# Editing a minibinder against CsiE

The target is stationary phase inducible protein CsiE, from Enterobacteriaceae.

Target sequence: MAVIFGAWLMQDNDLHEKQIVLLTDKNDALETHIEQQLRELTLLPLNIKRVSTLAFQKEGCPRGVALIVTPYATPLPLFSPPLIHADRALTAHQQQQIRKILES

Starting binder: GPPLPPAAQFPLFLRIRAMMRPHKRAAYYAARDYVDAVNAAEERAAGGRGERGEERRARRRRERRERVQRELYGHIGRIKAFFVALFFALA

Backbone model:
């Protein structure tokens, strides 16, 4: 009994709200579509932030980000979160990949 | 029509069972598998019908997802509080 409850408590923190950064530079139609696709992929609550590439290049990735979605080839610092390149709506392959990243 | 099948009550039942033995990850994946299964069955039944039907199905998928999210994330604190109160009531 105690060992089972201990294991449950130790696993308790990985499936809660995830933060996602969108770097699509004010393409509102694309951003809205991708945001809808992301929210339909997972039961996790998502906090999705739209960030300009200029702000991202100057300030870096905000803390606690689980995923970055961008159409650009953006160099990332060491220990950056996973990045998905998308210049249009997410493909089925990309959706499966993102789901694995968020729910692992 | 008849009452909803037991599968429509699955997220609530899963939450009650989570109180008994499982860890949070198992409850999440079971709920996800349930939602995926219902969405896939609904899509097969639609048979590729028109765009207005797709808008209605998309709204239903969104509402289903949101309902299950509330079952998973809106009640965990209440389940713990109920469990503690039950232990004290039985002591």
């Amino acid at each position: 009994m105690a060992v089972i409850f201990g294991a449950w408590l130790m696993q308790d923190n990985d499936l809660h709200e995830k933060q996602i950064v969108l770097l699509t530079d004010k393409n509102d139609a694309l951003e809205t579509h991708i945001e809808q696709q992301l929210r339909e992929l997972t039961l996790l609550p998502l906090n999705i932030k739209r960030v300009s590439t200029l702000a991202f290049q100057k300030e870096g990735c905000p803390r606690g980000v689980a995923l970055i979605v961008t159409p650009y080839a953006t160099p990332l610092p060491l220990f950056s979160p996973p990045l998905i390149h998308a210049d249009r709506a997410l493909t089925a392959h990309q959706q499966q990949q993102i789901r694995k990243i968020l729910e692992s | 029509g008849p009452p909803l099948p037991p599968a429509a009550q699955f997220p609530l039942f899963l939450r009650i069972r989570a109180m008994m033995r499982p860890h949070k990850r198992a409850a999440y994946y079971a709920a996800r598998d349930y939602v995926d299964a219902v969405n896939a069955a609904e899509e097969r039944a639609a048979g590729g019908r028109g765009e207005r039907g797709e808008e209605r199905r998309a709204r239903r998928r969104r509402e289903r997802r949101e309902r299950v999210q509330r079952e998973l994330y809106g009640h965990i604190g209440r389940i713990k509080a109920f469990f503690v109160a039950l232990f004290f009531a039985l002591a």

All structures and binding outcomes here are computed predictions, not experimental measurements.

## Round 1: H23M, L72W and Y73I

Problem: What happens to affinity when H23M, L72W and Y73I enter the starting binder?

Solution: Predicted affinity rises, and this variant becomes the incumbent, the design that further edits build on. In the binder's second helix, W72 trades target L43 for L44, while I73 loses the tyrosine's hydrogen bond to the target's L15 backbone. Position 23 makes no lasting contact either way. The binder also shifts, bringing its K24 and R25 against target D14, so no single edit can take the credit.

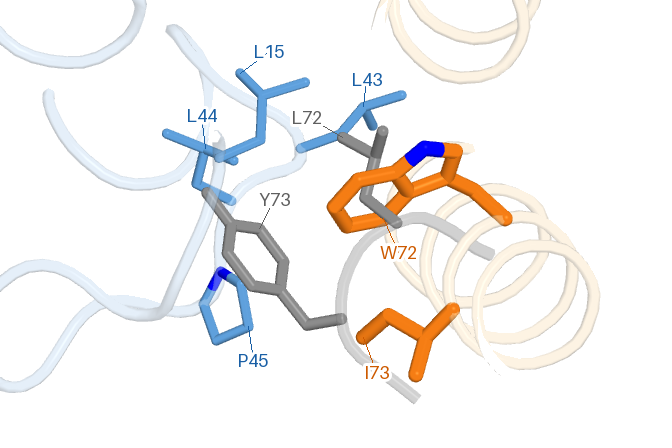
Y73I and L72W near target L15, L43, L44 and P45, with the old binder overlaid on the new pose, old side chains gray, new ones orange and target residues blue. Dashes in these pictures mark polar contacts in a single prediction; the text counts only contacts that most of the models share.

## Round 2: R17P, R25K and D36T

Problem: Where does the R17P, R25K and D36T variant land relative to the incumbent?

Solution: Far below it in predicted binding. K25 keeps target L15 but loses arginine's salt bridge to D14 and hydrogen bond to the S104 backbone. T36 gives up a salt bridge to target R99. P17 touches target W8, but proline may distort the first helix. Any of these could contribute.

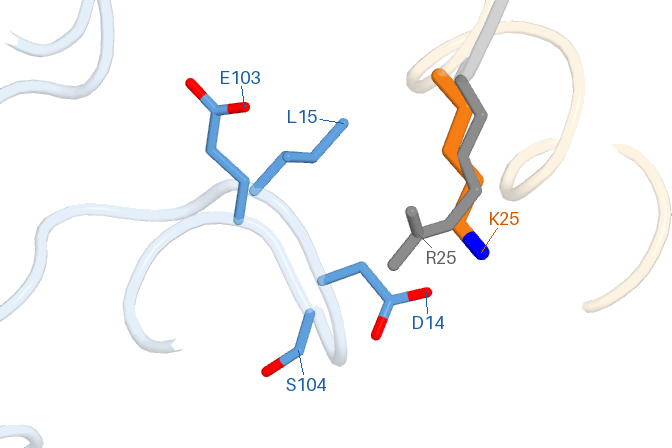
R25K beside target D14, L15, E103 and S104.

## Round 3: P2I, R65E and F87L

Problem: Does the variant with P2I, R65E and F87L outperform the incumbent?

Solution: No, predicted performance is on par, so the incumbent stays. I2 leaves target A7 and Q11, E65 moves from target R39 and E40 to L43, and L87 only grazes target F5. New contacts, including a salt bridge from binder K80 to target D12, may compensate.

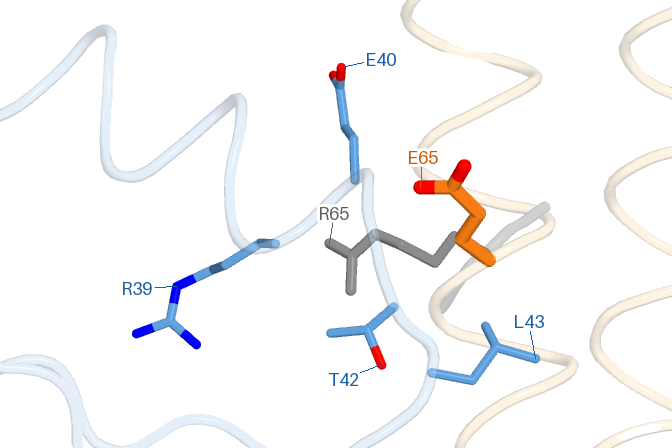
R65E among target R39, E40, T42 and L43.

## Round 4: L4Y and K80T

Problem: With L4Y and K80T, does the binder hold the target as well as before?

Solution: Yes, about as well in the prediction, and neither edit is kept. Loop position 4 only brushes target W8 with either side chain, while T80 settles against target M10. Binder R17 and R21 gain salt bridges to target D12 as contacts with D14 are lost, plausibly an even trade.

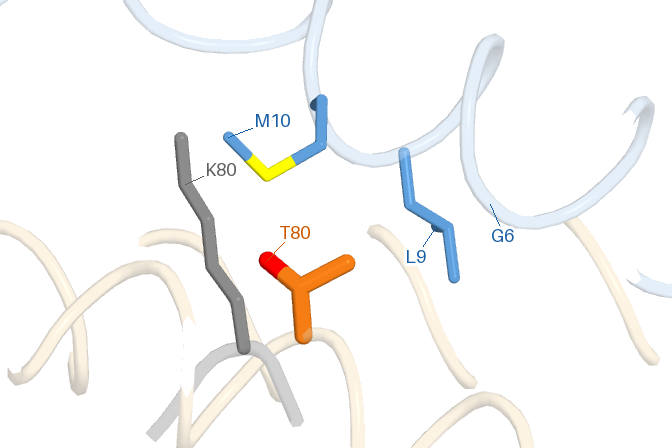
K80T near target G6, L9 and M10.

## Round 5: M23H

Problem: What happens to affinity when M23H restores the starting histidine?

Solution: Predicted affinity holds steady, and M23 stays. Neither residue at this first-helix position engages the target consistently, which suggests that methionine contributes little in this incumbent.

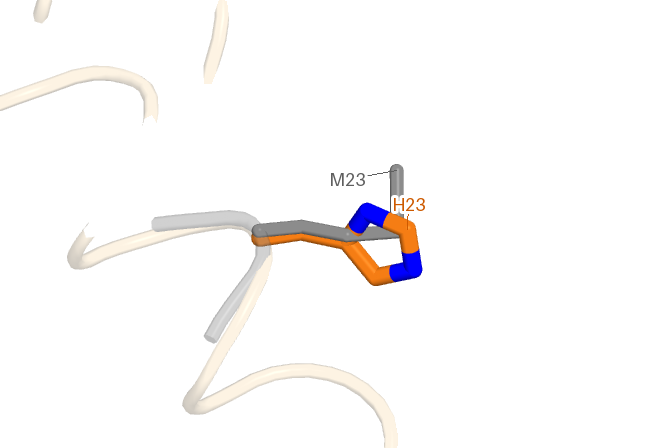
M23H, with no target residue close enough to draw.

## Round 6: Q9F

Problem: Where does Q9F place the binder relative to the incumbent?

Solution: On par in predicted binding, so Q9 remains. Glutamine only skims target M1, and phenylalanine finds no regular partner. A larger hydrophobic side chain presumably offers little unless it has a surface to cover.

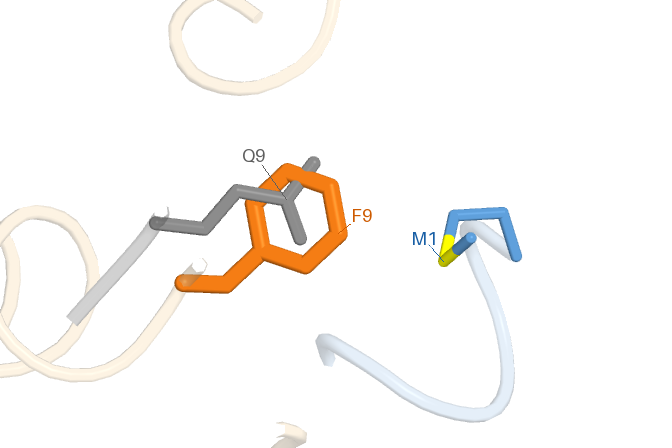
Q9F near target M1.

## Round 7: P2I

Problem: Is it fair to say that P2I alone outperforms the incumbent?

Solution: No, the two are predicted to bind about equally, and proline stays. Isoleucine retains the loop's contact with target A7 but loses Q11, a contact that appears dispensable.

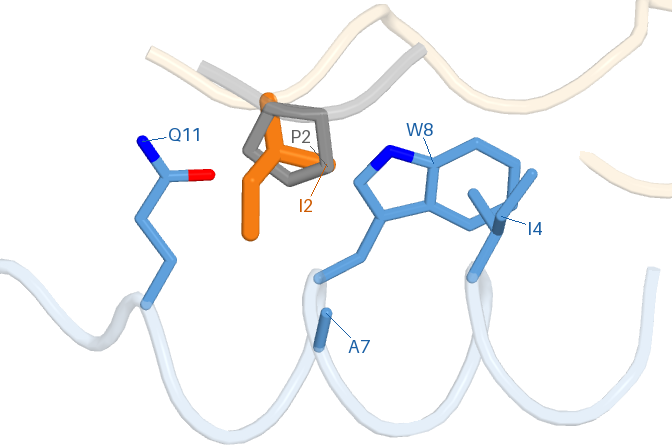
P2I beside target I4, A7, W8 and Q11.

## Round 8: W72L and I73Y

Problem: With W72L and I73Y, does the binder still hold on as well?

Solution: Yes, and even better in the prediction, making this the incumbent. Both edits restore starting residues. L72 returns to target L43, while Y73 rests on target P45 and regains its hydrogen bond to the L15 backbone, which isoleucine's side chain cannot make. Binder Q9 and F10 also engage target A2 and F5, respectively. These gains may explain the result, though the contacts leave unclear why the opposite swaps, alongside H23M, also come out ahead in round 1.

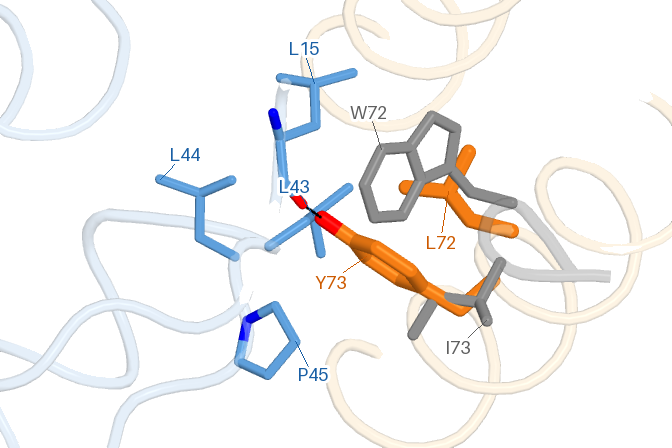
I73Y and W72L among target L15, L43, L44 and P45.

## Round 9: Q9K and R21K

Problem: How does affinity respond to Q9K and R21K?

Solution: Computed affinity is essentially unchanged, and so is the incumbent. K21 lies against target D14 as arginine does. K9 lets go of target M1, A2 and F5, but the binder's opening loop picks up target W8 and Q11, perhaps offsetting the loss.

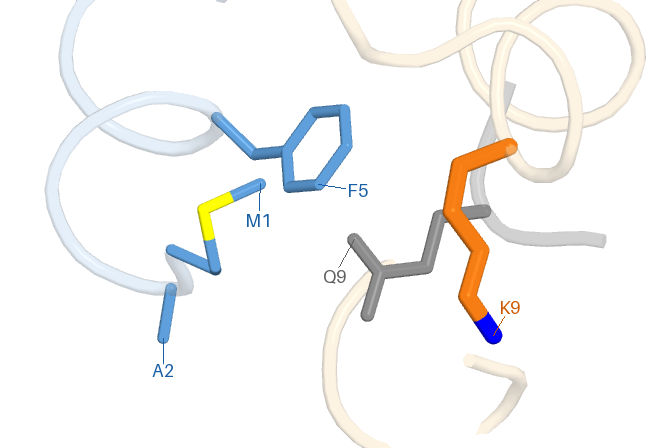
Q9K near target M1, A2 and F5.

## Round 10: K24Q

Problem: Where does the K24Q variant land against the incumbent?

Solution: Above it in predicted binding, so Q24 is carried forward. This first-helix position gives up a salt bridge to target D12 and a hydrogen bond to the D14 backbone, and now merely grazes target L15. Meanwhile, binder R17 and K80 gain contacts with target D12. Removing a charge from this strongly positive region may let other side chains settle, but glutamine's own contacts do not explain the gain.

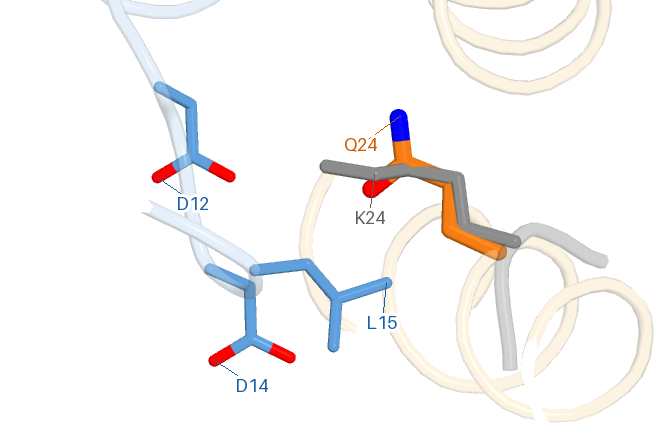
K24Q beside target D12, D14 and L15.

## Round 11: R25E, L72M and Y73I

Problem: Do R25E, L72M and Y73I together outperform the incumbent?

Solution: No, the variant is predicted to underperform by a wide margin. E25 loses arginine's hold on target D14, L15, E103 and S104, and its negative charge is probably unwelcome near those acidic residues. M72 moves from target L43 to L15, and I73 touches that same leucine without the tyrosine's hydrogen bond. Charge reversal is a plausible cause, though it is not tested alone.

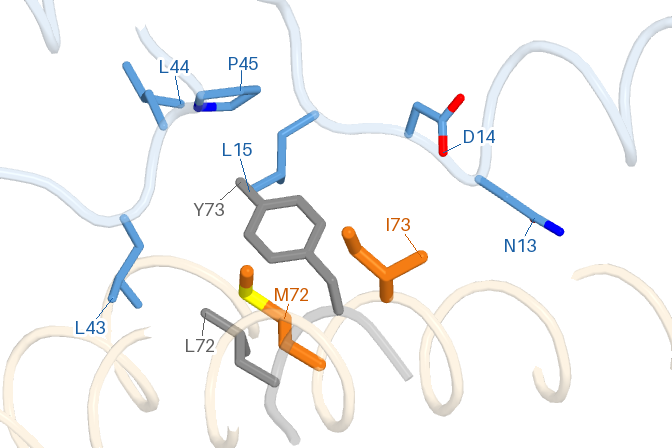
Y73I and L72M near target L15, L43, L44 and P45.

## Round 12: R25N and Y29R

Problem: Does the binder keep its hold with R25N and Y29R?

Solution: No, it is predicted to hold on less well. N25 hydrogen-bonds to target D14 but loses the salt bridge and the contacts with L15, E103 and S104. R29 forfeits only a glancing touch on target E103. Together with the lysine and glutamate variants, this suggests that position 25 benefits from arginine's reach and its broad, positively charged tip.

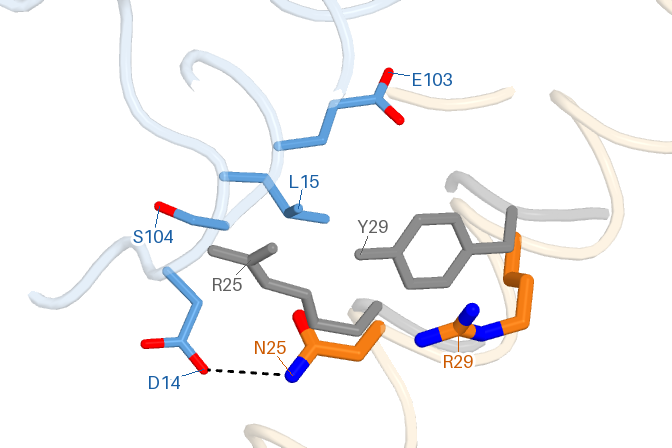
R25N and Y29R beside target D14, L15, E103 and S104.

## Round 13: Y28I

Problem: What happens to affinity when Y28I is introduced into the first helix?

Solution: Predicted affinity falls sharply. The tyrosine nestles among target L15, L43, L44 and E103, with hydrogen bonds to T42, E103 and the L43 backbone. Isoleucine keeps only the packing against target L15 and L44, and binder R25 and Y73 lose hydrogen bonds too. Since this edit stands alone, it strongly suggests that the site favors a ring with a polar tip.

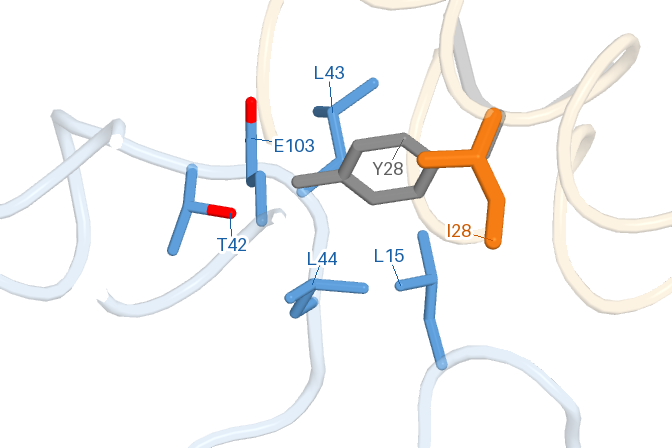
Y28I among target L15, T42, L43, L44 and E103.

## Round 14: M20V and V35Y

Problem: Where do M20V and V35Y leave the binder relative to the incumbent?

Solution: Below it in modelled binding. Y35 reaches target L43 more fully than valine, but the shorter V20 loses methionine's contacts with target L9 and D12. The lost packing may outweigh the gain, or the added ring may carry its own cost.

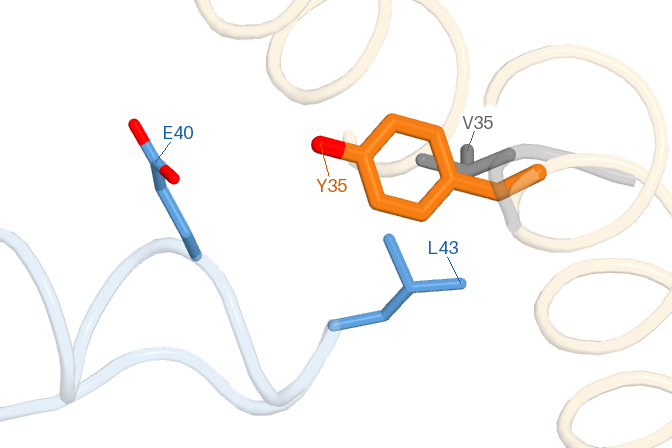
V35Y near target E40 and L43.

## Round 15: I16A and K80W

Problem: Would the I16A and K80W variant outperform the incumbent?

Solution: No, it is expected to bind less well. Alanine barely reaches target L9, which isoleucine covers. W80 stays against target M10 and adds G6, but exchanges lysine's hydrogen bonds to the M10 and D12 backbones for bonding to G6. Binder Q9 also loses target M1 and A2. Either edit could be responsible.

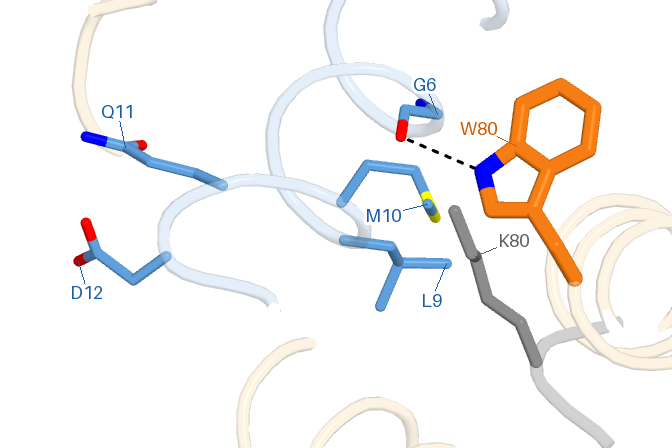
K80W beside target G6, L9, M10, Q11 and D12.

## Round 16: F13Y, A31L and Q69M

Problem: After F13Y, A31L and Q69M, does the binder hold on as well as before?

Solution: No, its predicted hold weakens. Y13 keeps target F5, W8 and L9, and position 31 still only brushes target L43. M69 lies against target L43 and P45 but cannot supply glutamine's hydrogen bond to the L43 backbone, and binder L72 slips off that leucine. These losses may matter, though the edits cannot be separated.

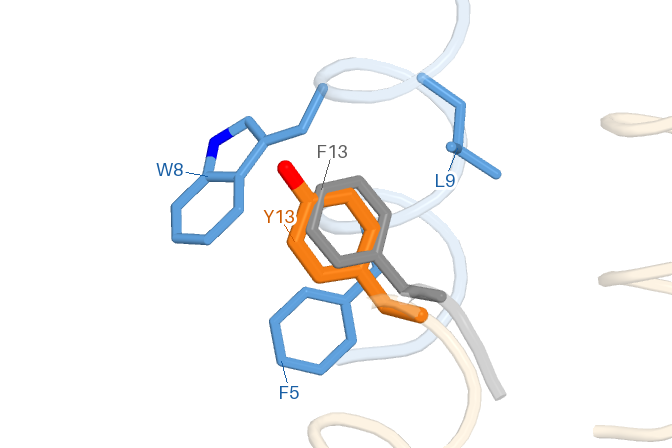
F13Y against target F5, W8 and L9.

## Round 17: F13I, Q69T and L72N

Problem: What do F13I, Q69T and L72N do to affinity?

Solution: Predicted affinity drops steeply. I13 retains target F5 but loses W8 and L9, and the polar N72 abandons target L43. T69 preserves the hydrogen bond to the target's L43 backbone, so thinner hydrophobic packing on both helices seems the likelier explanation.

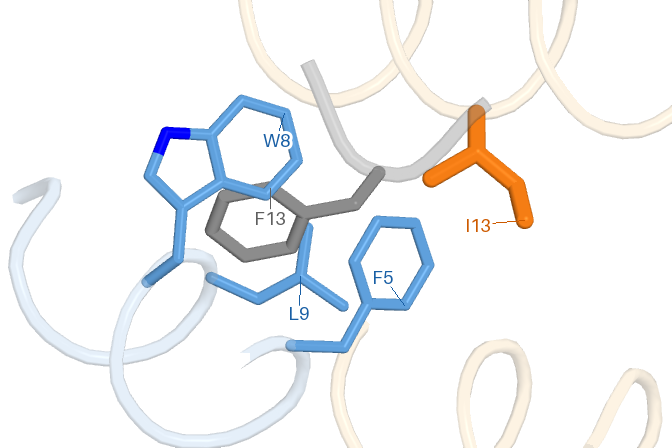
F13I near target F5, W8 and L9, with the old binder overlaid on the new pose.

## Round 18: R49E

Problem: Where does the R49E variant stand against the incumbent?

Solution: Level with it in predicted binding, and R49 stays. Neither side chain at this loop position maintains contact with the target, which probably explains why even a charge reversal is tolerated.

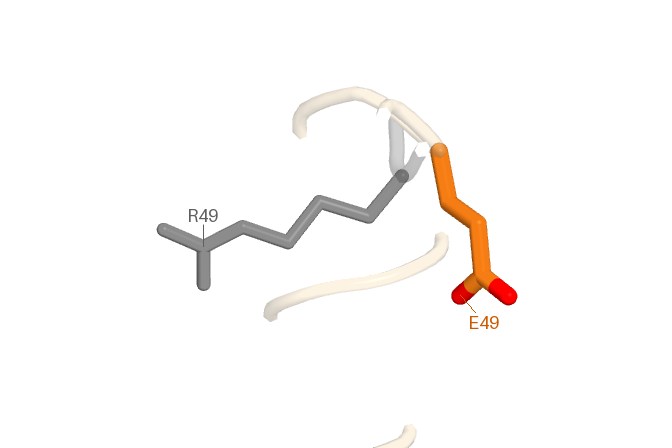
R49E, with no target residue near enough to show.

## Round 19: R17T, R32Y and Q69I

Problem: Does combining R17T, R32Y and Q69I outperform the incumbent?

Solution: No, predicted binding is much weaker. Y32 replaces a like-charge encounter with target R99 by a hydrogen bond, but sacrifices the salt bridge to target E103. I69 loses the hydrogen bond to the target's L43 backbone, and T17 moves from target D12 to W8. The whole binder also repositions, making the cause hard to assign.

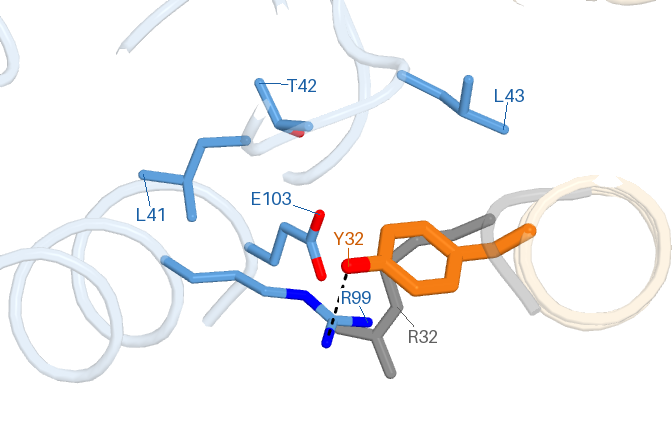
R32Y among target L41, T42, L43, R99 and E103.

## What CsiE wants from a binder

The best design overall is the incumbent from round 10: GPPLPPAAQFPLFLRIRAMMRPMQRAAYYAARDYVDAVNAAEERAAGGRGERGEERRARRRRERRERVQRELYGHIGRIKAFFVALFFALA

It differs from the start only by H23M and K24Q, yet is predicted to bind far better. Neither new side chain makes substantial target contact, so any benefit is presumably indirect.

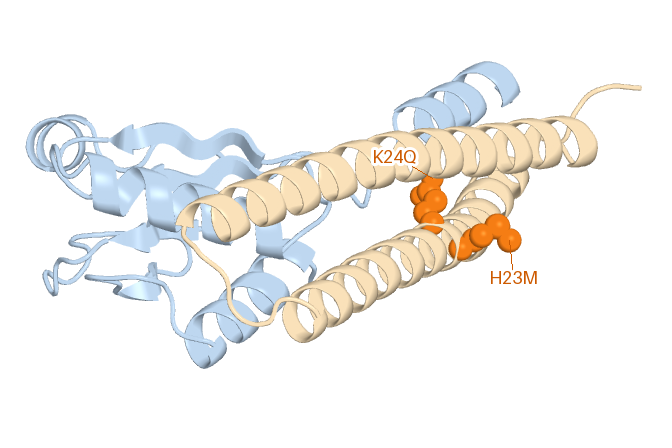
The final complex, with the target pale blue, the binder pale orange and the H23M and K24Q side chains as orange spheres.

The predictions most clearly favor tyrosine at binder position 28, where it combines packing against target leucines with hydrogen bonds. They also prefer glutamine to lysine at 24.

Evidence elsewhere comes from combined edits and is less certain. It favors arginine at 25, spanning target D14 and the E103 and S104 backbones, and binder R32 and D36 paired with target E103 and R99. It favors sizeable hydrophobic residues, binder F13, I16 and M20, over the target patch around L9, and leucine at 72 against target L43. Hydrogen-bond donors at 69 and 73, here glutamine and tyrosine, appear to suit the target's L43 and L15 backbones.

Binder positions 2, 9, 23 and 49 tolerate the substitutions tried. The predictions disfavor variants that replace Y28 with isoleucine or give up R25, and they suggest caution about putting proline in the first helix, shrinking its hydrophobic side chains or trading hydrogen bonds to the target backbone for packing alone.